# Mutational analysis of a minibinder against LsrG

Target, the autoinducer 2-degrading protein LsrG from Thalassoglobus: MFIVTVNFKAKPDKIEEFREAILFQAKSSRDNEAGCQQFDVVISQDDPSRFFVYEIYDDAAAFEVHKNSPHSAITGERVPDLIEERDLQIWTKIDG

Starting design, an 88-residue minibinder: SKEKSKFILKLVKKVLKKVKEKVKDDPELVKMVDEVYEKVKDKLDKEKMRTFTVYFGKLVNKMKEKGNREAYLFALRLTEKLYKKASQ

In silico complex, binder last:
Amino acid sequence: MFIVTVNFKAKPDKIEEFREAILFQAKSSRDNEAGCQQFDVVISQDDPSRFFVYEIYDDAAAFEVHKNSPHSAITGERVPDLIEERDLQIWTKIDG
Amino acid sequence: SKEKSKFILKLVKKVLKKVKEKVKDDPELVKMVDEVYEKVKDKLDKEKMRTFTVYFGKLVNKMKEKGNREAYLFALRLTEKLYKKASQ
């Protein structure tokens, strides 16, 4: 399994717009990508501008399909103006 | 439902028609629109929607590579509306 995590910090005045954009991405990926197993968006209990995204893909090729999808292009045009921080990491599941 | 699937299929065809008109002066992009249409024209189930996503993604990325930013943003706006309606 190919696991992706992303930490975002939204601009304080853009939190609601960022939330809409990332939830659109999450649902679009879950609904329209055969290789997207999971796409969860969570918010910090302590800082409403901080979001954590947890994504599971079948493999690296499935993640490439995700990056090249039209919904990813949509969020790629919108999200940079809405955030202060973005940190993406890639993981391999070692249990199971 | 079958009724929702038929409605979404009509929307997909409408999106492809509008994009084709937008790129009518570029034969390569027109051909790519027609190829997407052929893959989904008969029925739009979950598998065909996923196929649409892959090939329409290639189409919009080609628009970006060619520097046709007007067509690219137009296609993205139509795609966002389509996906929102499909998710309801």
């Amino acid at each position: 399994m190919f696991i992706v995590t992303v930490n975002f910090k939204a601009k304080p005045d853009k939190i609601e717009e960022f939330r809409e954009a990332i939830l659109f991405q999450a649902k679009s990926s879950r609904d329209n990508e055969a290789g997207c197993q999971q796409f969860d968006v969570v918010i910090s209990q302590d800082d409403p501008s901080r979001f954590f995204v947890y994504e599971i893909y079948d493999d690296a090729a499935a993640f490439e399909v995700h990056k090249n999808s039209p919904h990813s292009a949509i969020t790629g045009e919108r999200v940079p103006d809405l955030i202060e921080e973005r940190d993406l990491q890639i993981w391999t599941k070692i249990d199971g | 439902s079958k009724e929702k699937s038929k409605f979404i299929l009509k929307l997909v065809k409408k999106v492809l028609k509008k994009v084709k008109e937008k790129v009518k002066d570029d034969p390569e992009l027109v051909k790519m629109v027609d190829e997407v249409y052929e893959k989904v024209k008969d029925k739009l189930d979950k598998e065909k929607m996923r196929t649409f996503t892959v090939y329409f993604g290639k189409l919009v990325n080609k628009m970006k590579e060619k520097g046709n930013r007007e067509a690219y943003l137009f296609a993205l706006r139509l795609t966002e509306k389509l996906y929102k309606k499909a998710s309801q």

In the starting model, binder helices 3 and 4 lay against a mostly helical site. Binder L76, T79 and Y83 covered a largely nonpolar patch comprising target F24, P70, H71, A73 and I74. Around it, binder R69, E80 and K84 formed salt bridges with target E77, R78 and E20, respectively.

All structures and binding outcomes were computed, not measured. Each mutant was built on the working design, the best-scoring sequence at that point, and compared with it.

## G57Q/E80D

G57Q/E80D gave a large predicted loss of affinity. Binder G57, in helix 3, had grazed target N68 and P70, while binder E80, in helix 4, had rested on target F24 and I74 and paired with R78. The mutant could not be placed reliably, so its contacts were unknown. Glutamine may have crowded the interface, or the shorter aspartate may have lacked reach.

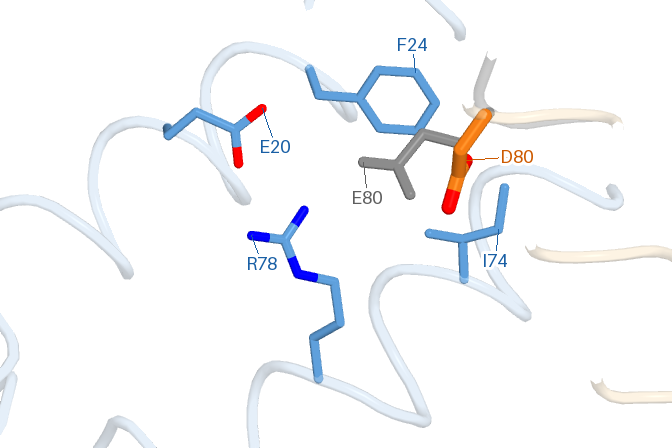
E80D overlaid on the earlier pose, with the old side chain gray, the new one orange, and target E20, F24, I74 and R78 blue. Here and below, any dashes link polar atoms that lie close in one sampled model; the text follows the consensus of the predictions, so the two can differ.

## G57V/Y72M

G57V/Y72M was far inferior by the score, and no dependable complex emerged. Binder Y72, in helix 4, had touched target A73 and hydrogen-bonded to target E77 through a hydroxyl that methionine lacks. Valine added branched bulk where glycine had approached the target. Either mutation could have been responsible.

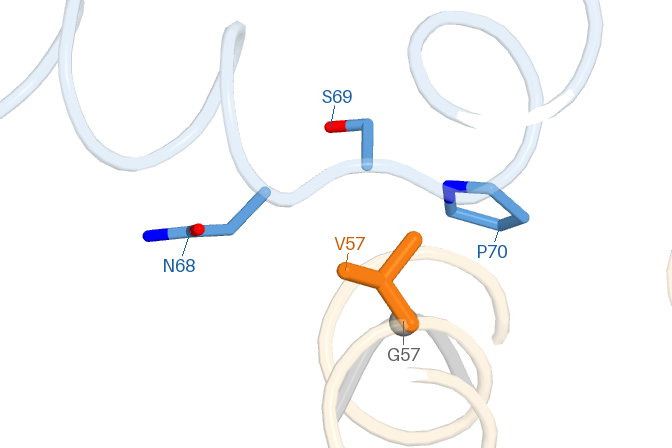
G57V overlaid on the earlier pose, beside target N68, S69 and P70.

## L76F/E80Q

L76F/E80Q was expected to reduce affinity sharply. Binder L76, in helix 4, had nestled against target A73 and I74, where a rigid ring may fit poorly. Glutamine kept the length of binder E80 but not the charge that paired with target R78. The mutant's binding mode was too uncertain to check either explanation.

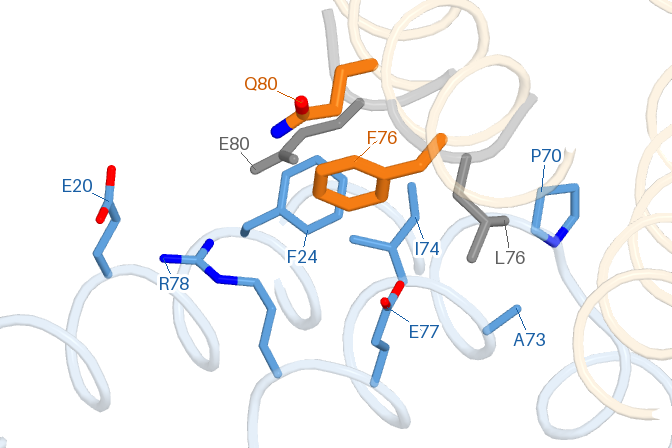
L76F/E80Q with target F24, A73, I74 and R78.

## K58P/S87A

K58P/S87A gave a predicted gain and became the working design. Binder K58, in helix 3, had made no consistent contact, whereas proline brushed target N68. Near the end of helix 4, alanine lay against target K27 as serine had. Elsewhere, binder K64 gained a salt bridge to target E77, binder K84 moved away from the similarly charged target R78, and binder T53 loosened from target N32.

Proline often bends helices and may have repositioned helix 3, while alanine favors a helix more than serine does. Their contributions were not separated.

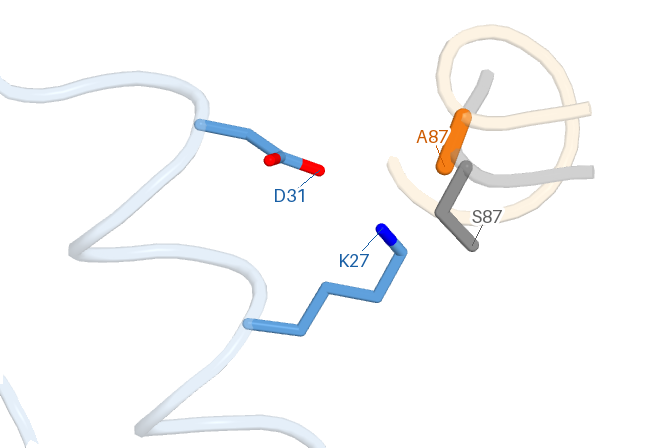
S87A beside target K27 and D31.

## T53Q/R69Q

T53Q/R69Q left predicted affinity essentially unchanged and was not kept. In helix 3, binder T53 had only skimmed the surface, whereas glutamine hydrogen-bonded to the backbone of target N32 and reached target P70 and H71. In helix 4, replacing binder R69 removed its salt bridge to target E77. The two effects may have cancelled.

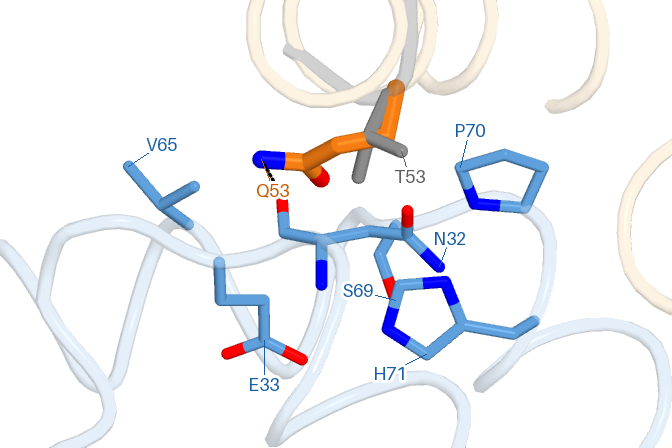
T53Q with target N32, P70 and H71.

## E80I/Y83T

E80I/Y83T was expected to be a much weaker binder. Isoleucine touched target I74 but could not replace the salt bridge to target R78. Binder Y83 had spanned target F24, S28 and H71, hydrogen-bonding to the histidine, whereas threonine reached only F24. Binder K84 also lost contact with target F24. Both the missing charge and the missing ring plausibly contributed.

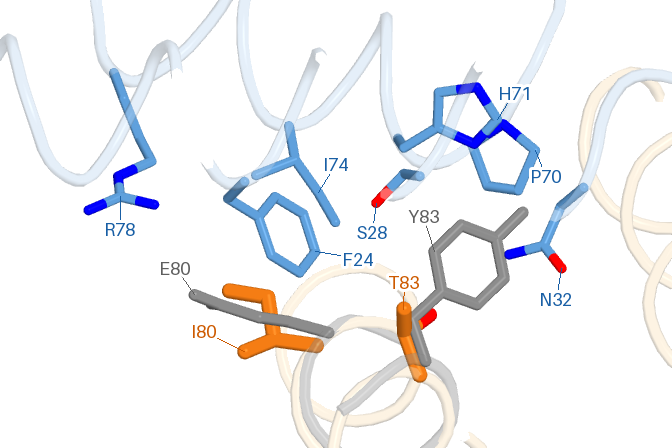
E80I/Y83T among target F24, S28, H71, I74 and R78.

## G57E/N61Q

A large predicted loss followed G57E/N61Q. Glutamate pressed against target N68 and P70, which glycine had only grazed, and glutamine lost the hydrogen bond from binder N61 to the target N68 backbone. Binder K64 also parted from target E77, and binder T79 from target P70. As with glutamine and valine, a side chain at position 57 may have hindered the close approach of helix 3.

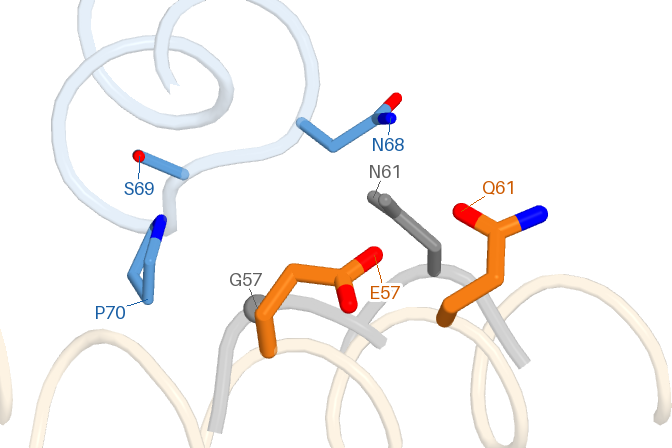
G57E/N61Q beside target N68, S69 and P70.

## Y72K/L76V

By the score, Y72K/L76V was far inferior. Lysine exchanged the tyrosine's packing and hydrogen bond with target E77 for a salt bridge, while binder K64 lost its own bridge to that residue. Valine still met target A73 and I74, but it is shorter than leucine and less suited to a helix, so it may have filled the site less well.

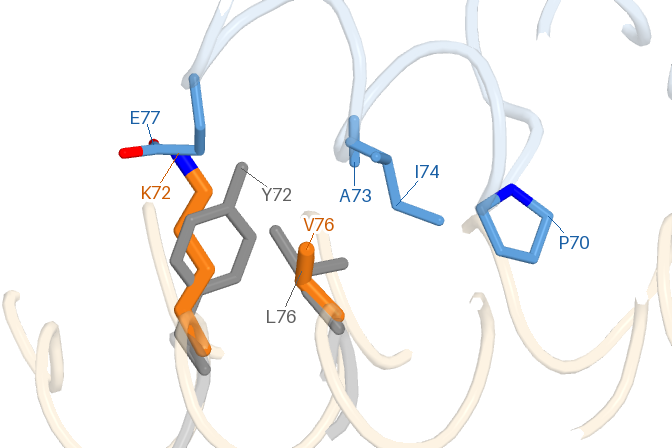
Y72K/L76V with target P70, A73, I74 and E77.

## R50E/L73Y

R50E/L73Y scored level with the working design and was not retained. Binder position 50, in helix 3, stayed against target N32 and A34 despite the charge reversal, suggesting that charge mattered little there. Binder L73 had scarcely reached target E77. Tyrosine added packing and a hydrogen bond to it, without evident benefit.

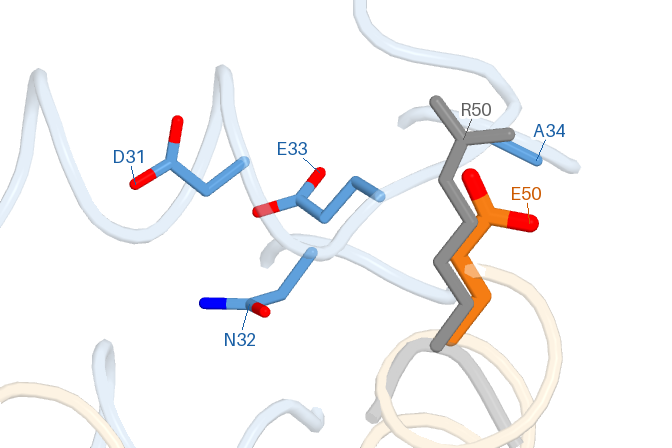
R50E beside target D31, N32, E33 and A34.

## R69N/L76Q

R69N/L76Q was expected to reduce affinity greatly. Asparagine lost the salt bridge to target E77. Glutamine stayed against target I74 and hydrogen-bonded to the backbone of target A73, placing a polar amide where leucine had made nonpolar contact. Because loss of binder R69 had been tolerated in T53Q/R69Q, L76Q was the likelier cause.

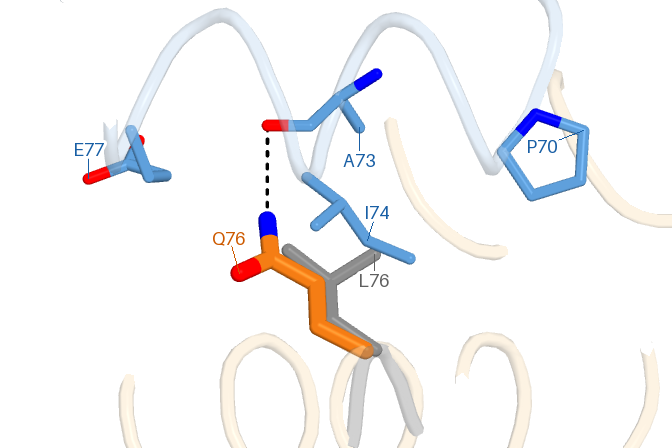
L76Q with target P70, A73, I74 and E77.

## L76W/T79F

L76W/T79F produced a large predicted loss, with no trustworthy placement on the target. Binder L76 and T79, a helical turn apart, had together covered target P70, A73 and I74. The aromatic replacements probably needed more room than this patch offered.

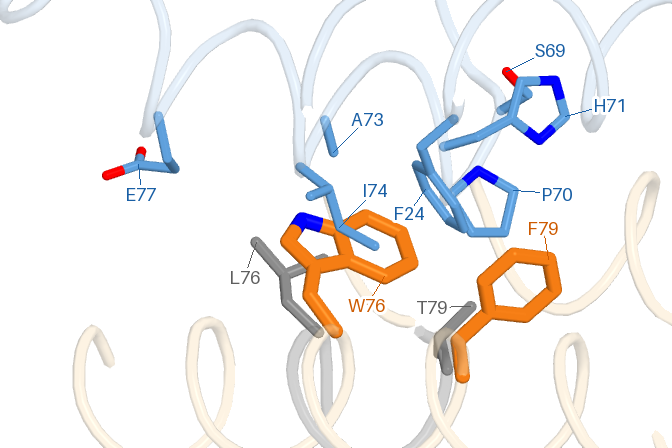
L76W/T79F with target F24, P70, A73 and I74.

## Y72N/L76Y

Y72N/L76Y was expected to be a far weaker binder. Asparagine made no lasting contact where binder Y72 had engaged target E77. The tyrosine at position 76 kept leucine's contacts with target A73 and I74 and extended to E77, but it apparently either fitted poorly or failed to make up for the loss of binder Y72.

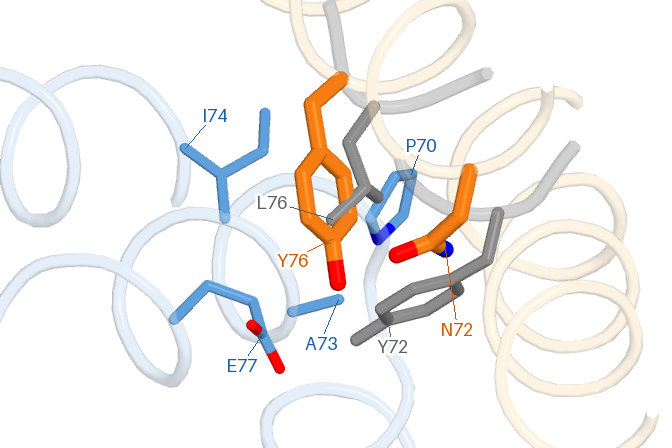
Y72N/L76Y beside target P70, A73, I74 and E77.

## R50Q/V54I

R50Q/V54I made no appreciable difference to the score and was set aside. Glutamine lay against target N32 and A34 as arginine had, and isoleucine, like valine, only grazed target V65. Binder V60 gained contact with target P70. Both mutated helix 3 positions appeared peripheral.

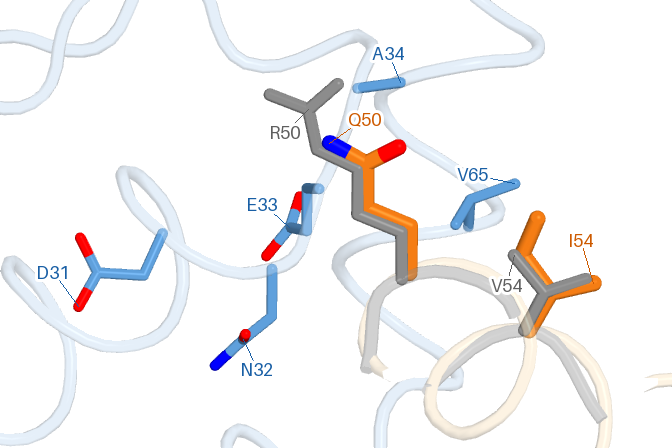
R50Q/V54I with target N32, A34 and V65.

## E80N/A87V

E80N/A87V was inferior by the score. The short, neutral asparagine lost the salt bridge to target R78 and hardly reached target F24 and I74, and binder K84 also left F24. Valine preserved alanine's contact with target K27, so the contacts pointed mainly to position 80.

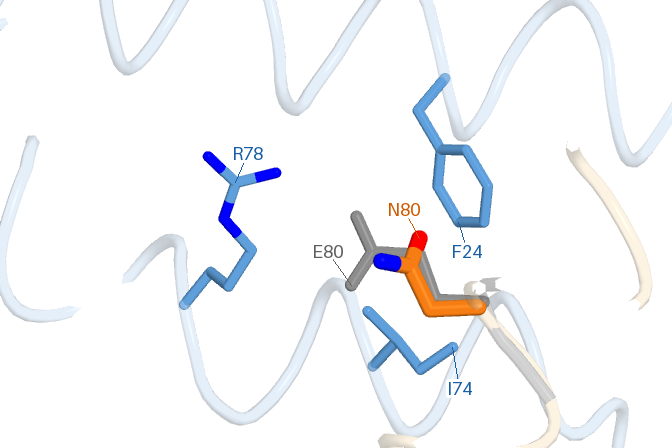
E80N with target F24, I74 and R78.

## K48I/F56M

K48I/F56M was expected to enhance affinity, and both helix 3 mutations joined K58P/S87A in the working design. Neither lysine nor isoleucine at position 48 made consistent target contact, and methionine rested on target P70 as phenylalanine had. Binder Y83 gained contact with target I74, although binder K84 again approached the like charge of target R78.

Flexible methionine may have let the helices settle more closely, but the contacts did not clearly explain the gain or assign it to either mutation.

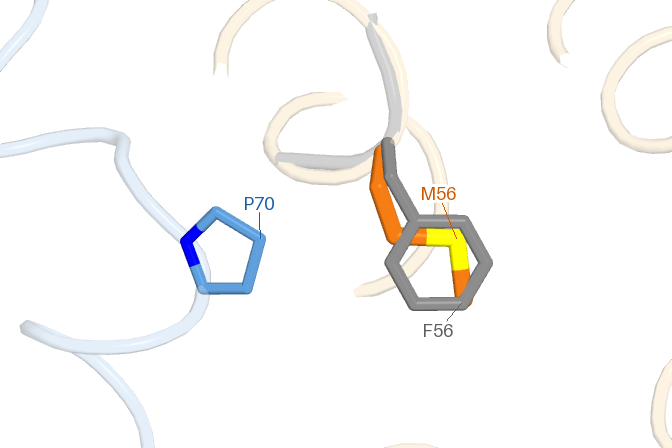
F56M beside target P70.

## L73Q/L76F

L73Q/L76F brought a large predicted loss. Binder position 73 remained marginal to target E77. Phenylalanine kept leucine's contacts with target A73 and I74 and also reached E77, but binder R69 lost its salt bridge and binder Y83 left target I74. The ring may have displaced neighboring interactions.

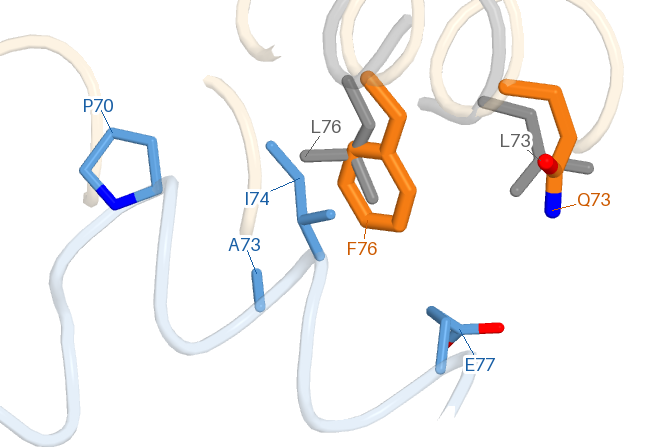
L73Q/L76F with target P70, A73, I74 and E77.

## Y72R/A87S

Y72R/A87S was expected to be a weaker binder. Arginine replaced the tyrosine's packing and hydrogen bond with a salt bridge to target E77. As with lysine at this position, binder K64 lost its bridge, suggesting competition for the same carboxylate. The restored serine still touched target K27, though it may have shared in the loss. Binder Y83 gained a hydrogen bond to target H71, which did not compensate.

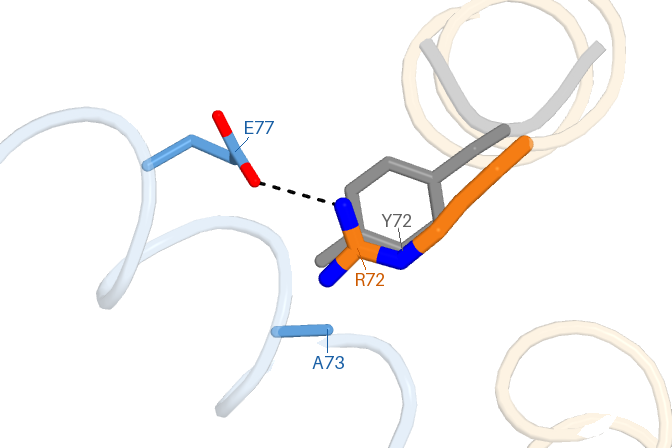
Y72R beside target A73 and E77.

## L73M/A87Q

L73M/A87Q was neutral by the score and was not carried forward. Methionine met target E77 more fully than leucine had, and glutamine kept the contact with target K27 while hydrogen-bonding to target S28. Binder E80 came close to target E20, and their repulsion may have offset these additions.

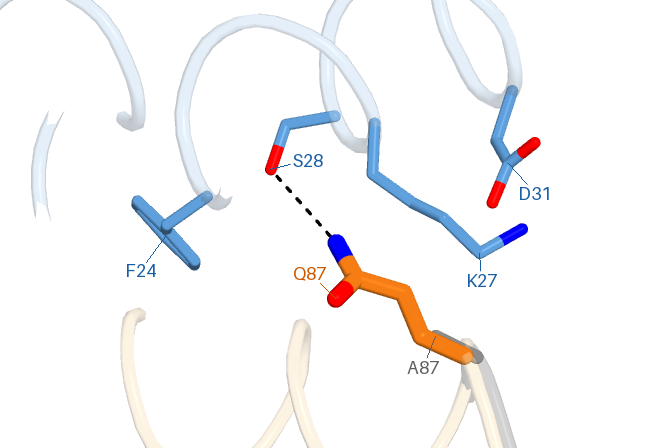
A87Q with target F24, K27, S28 and D31.

## T53Q/A87Y

T53Q/A87Y gave a predicted loss. Binder T53 had rested on target S69, whereas glutamine again engaged target N32, P70 and H71. Tyrosine extended beyond target K27 to D31 and hydrogen-bonded to N32. Binder V60 and N61 also gained contacts, but binder Y83 shifted away from target N32, P70 and I74 toward S28.

That shift may have outweighed the new contacts. T53Q had been tolerated earlier, with a different partner and working design, which tentatively implicated A87Y or the combination.

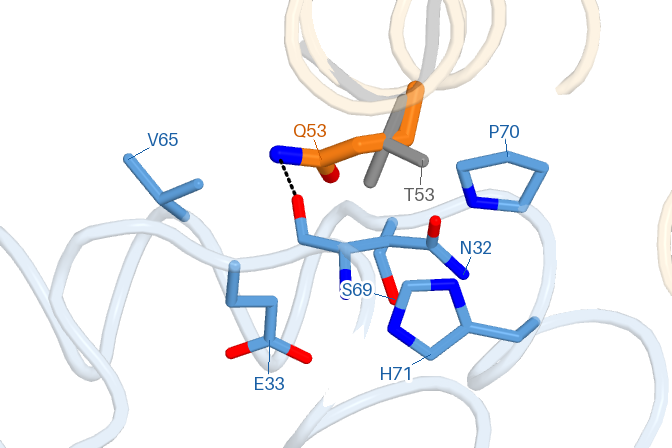
T53Q among target N32, S69, P70 and H71.

## Final design and target preferences

The best design carried K48I/F56M/K58P/S87A. It was far superior to the start by the score, and its interface was predicted with confidence.

Final sequence: SKEKSKFILKLVKKVLKKVKEKVKDDPELVKMVDEVYEKVKDKLDKEIMRTFTVYMGPLVNKMKEKGNREAYLFALRLTEKLYKKAAQ

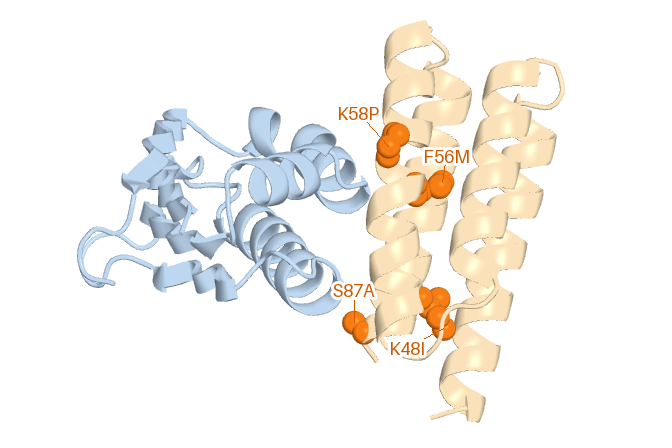
The final complex, with the target pale blue, the binder pale orange and the side chains that differ from the start as orange spheres.

Because mutations came in pairs, preferences at single positions remained inferences. The predictions favored an interface carried by binder helix 4, with a medium-sized aliphatic side chain, L76, on target A73 and I74, the compact T79 on target P70 and I74, and the aromatic Y83 across target F24, P70, H71 and I74. At the charged rim, they favored a full-length acid, binder E80, opposite target R78, and binder Y72 hydrogen-bonded to target E77 alongside salt bridges from binder K64 and R69.

On helix 3, the predictions favored glycine at position 57, flanked in the best design by methionine and proline. Binder positions 50 and 73 tolerated varied chemistry, and alanine sufficed at 87. The changes to avoid were a smaller, polar or aromatic replacement for binder L76, a side chain at 57, a shorter or uncharged residue at 80, and removal of the tyrosine at 72 or 83. Extra contacts at the edge brought no predicted benefit when they coincided with disruption of the central packing.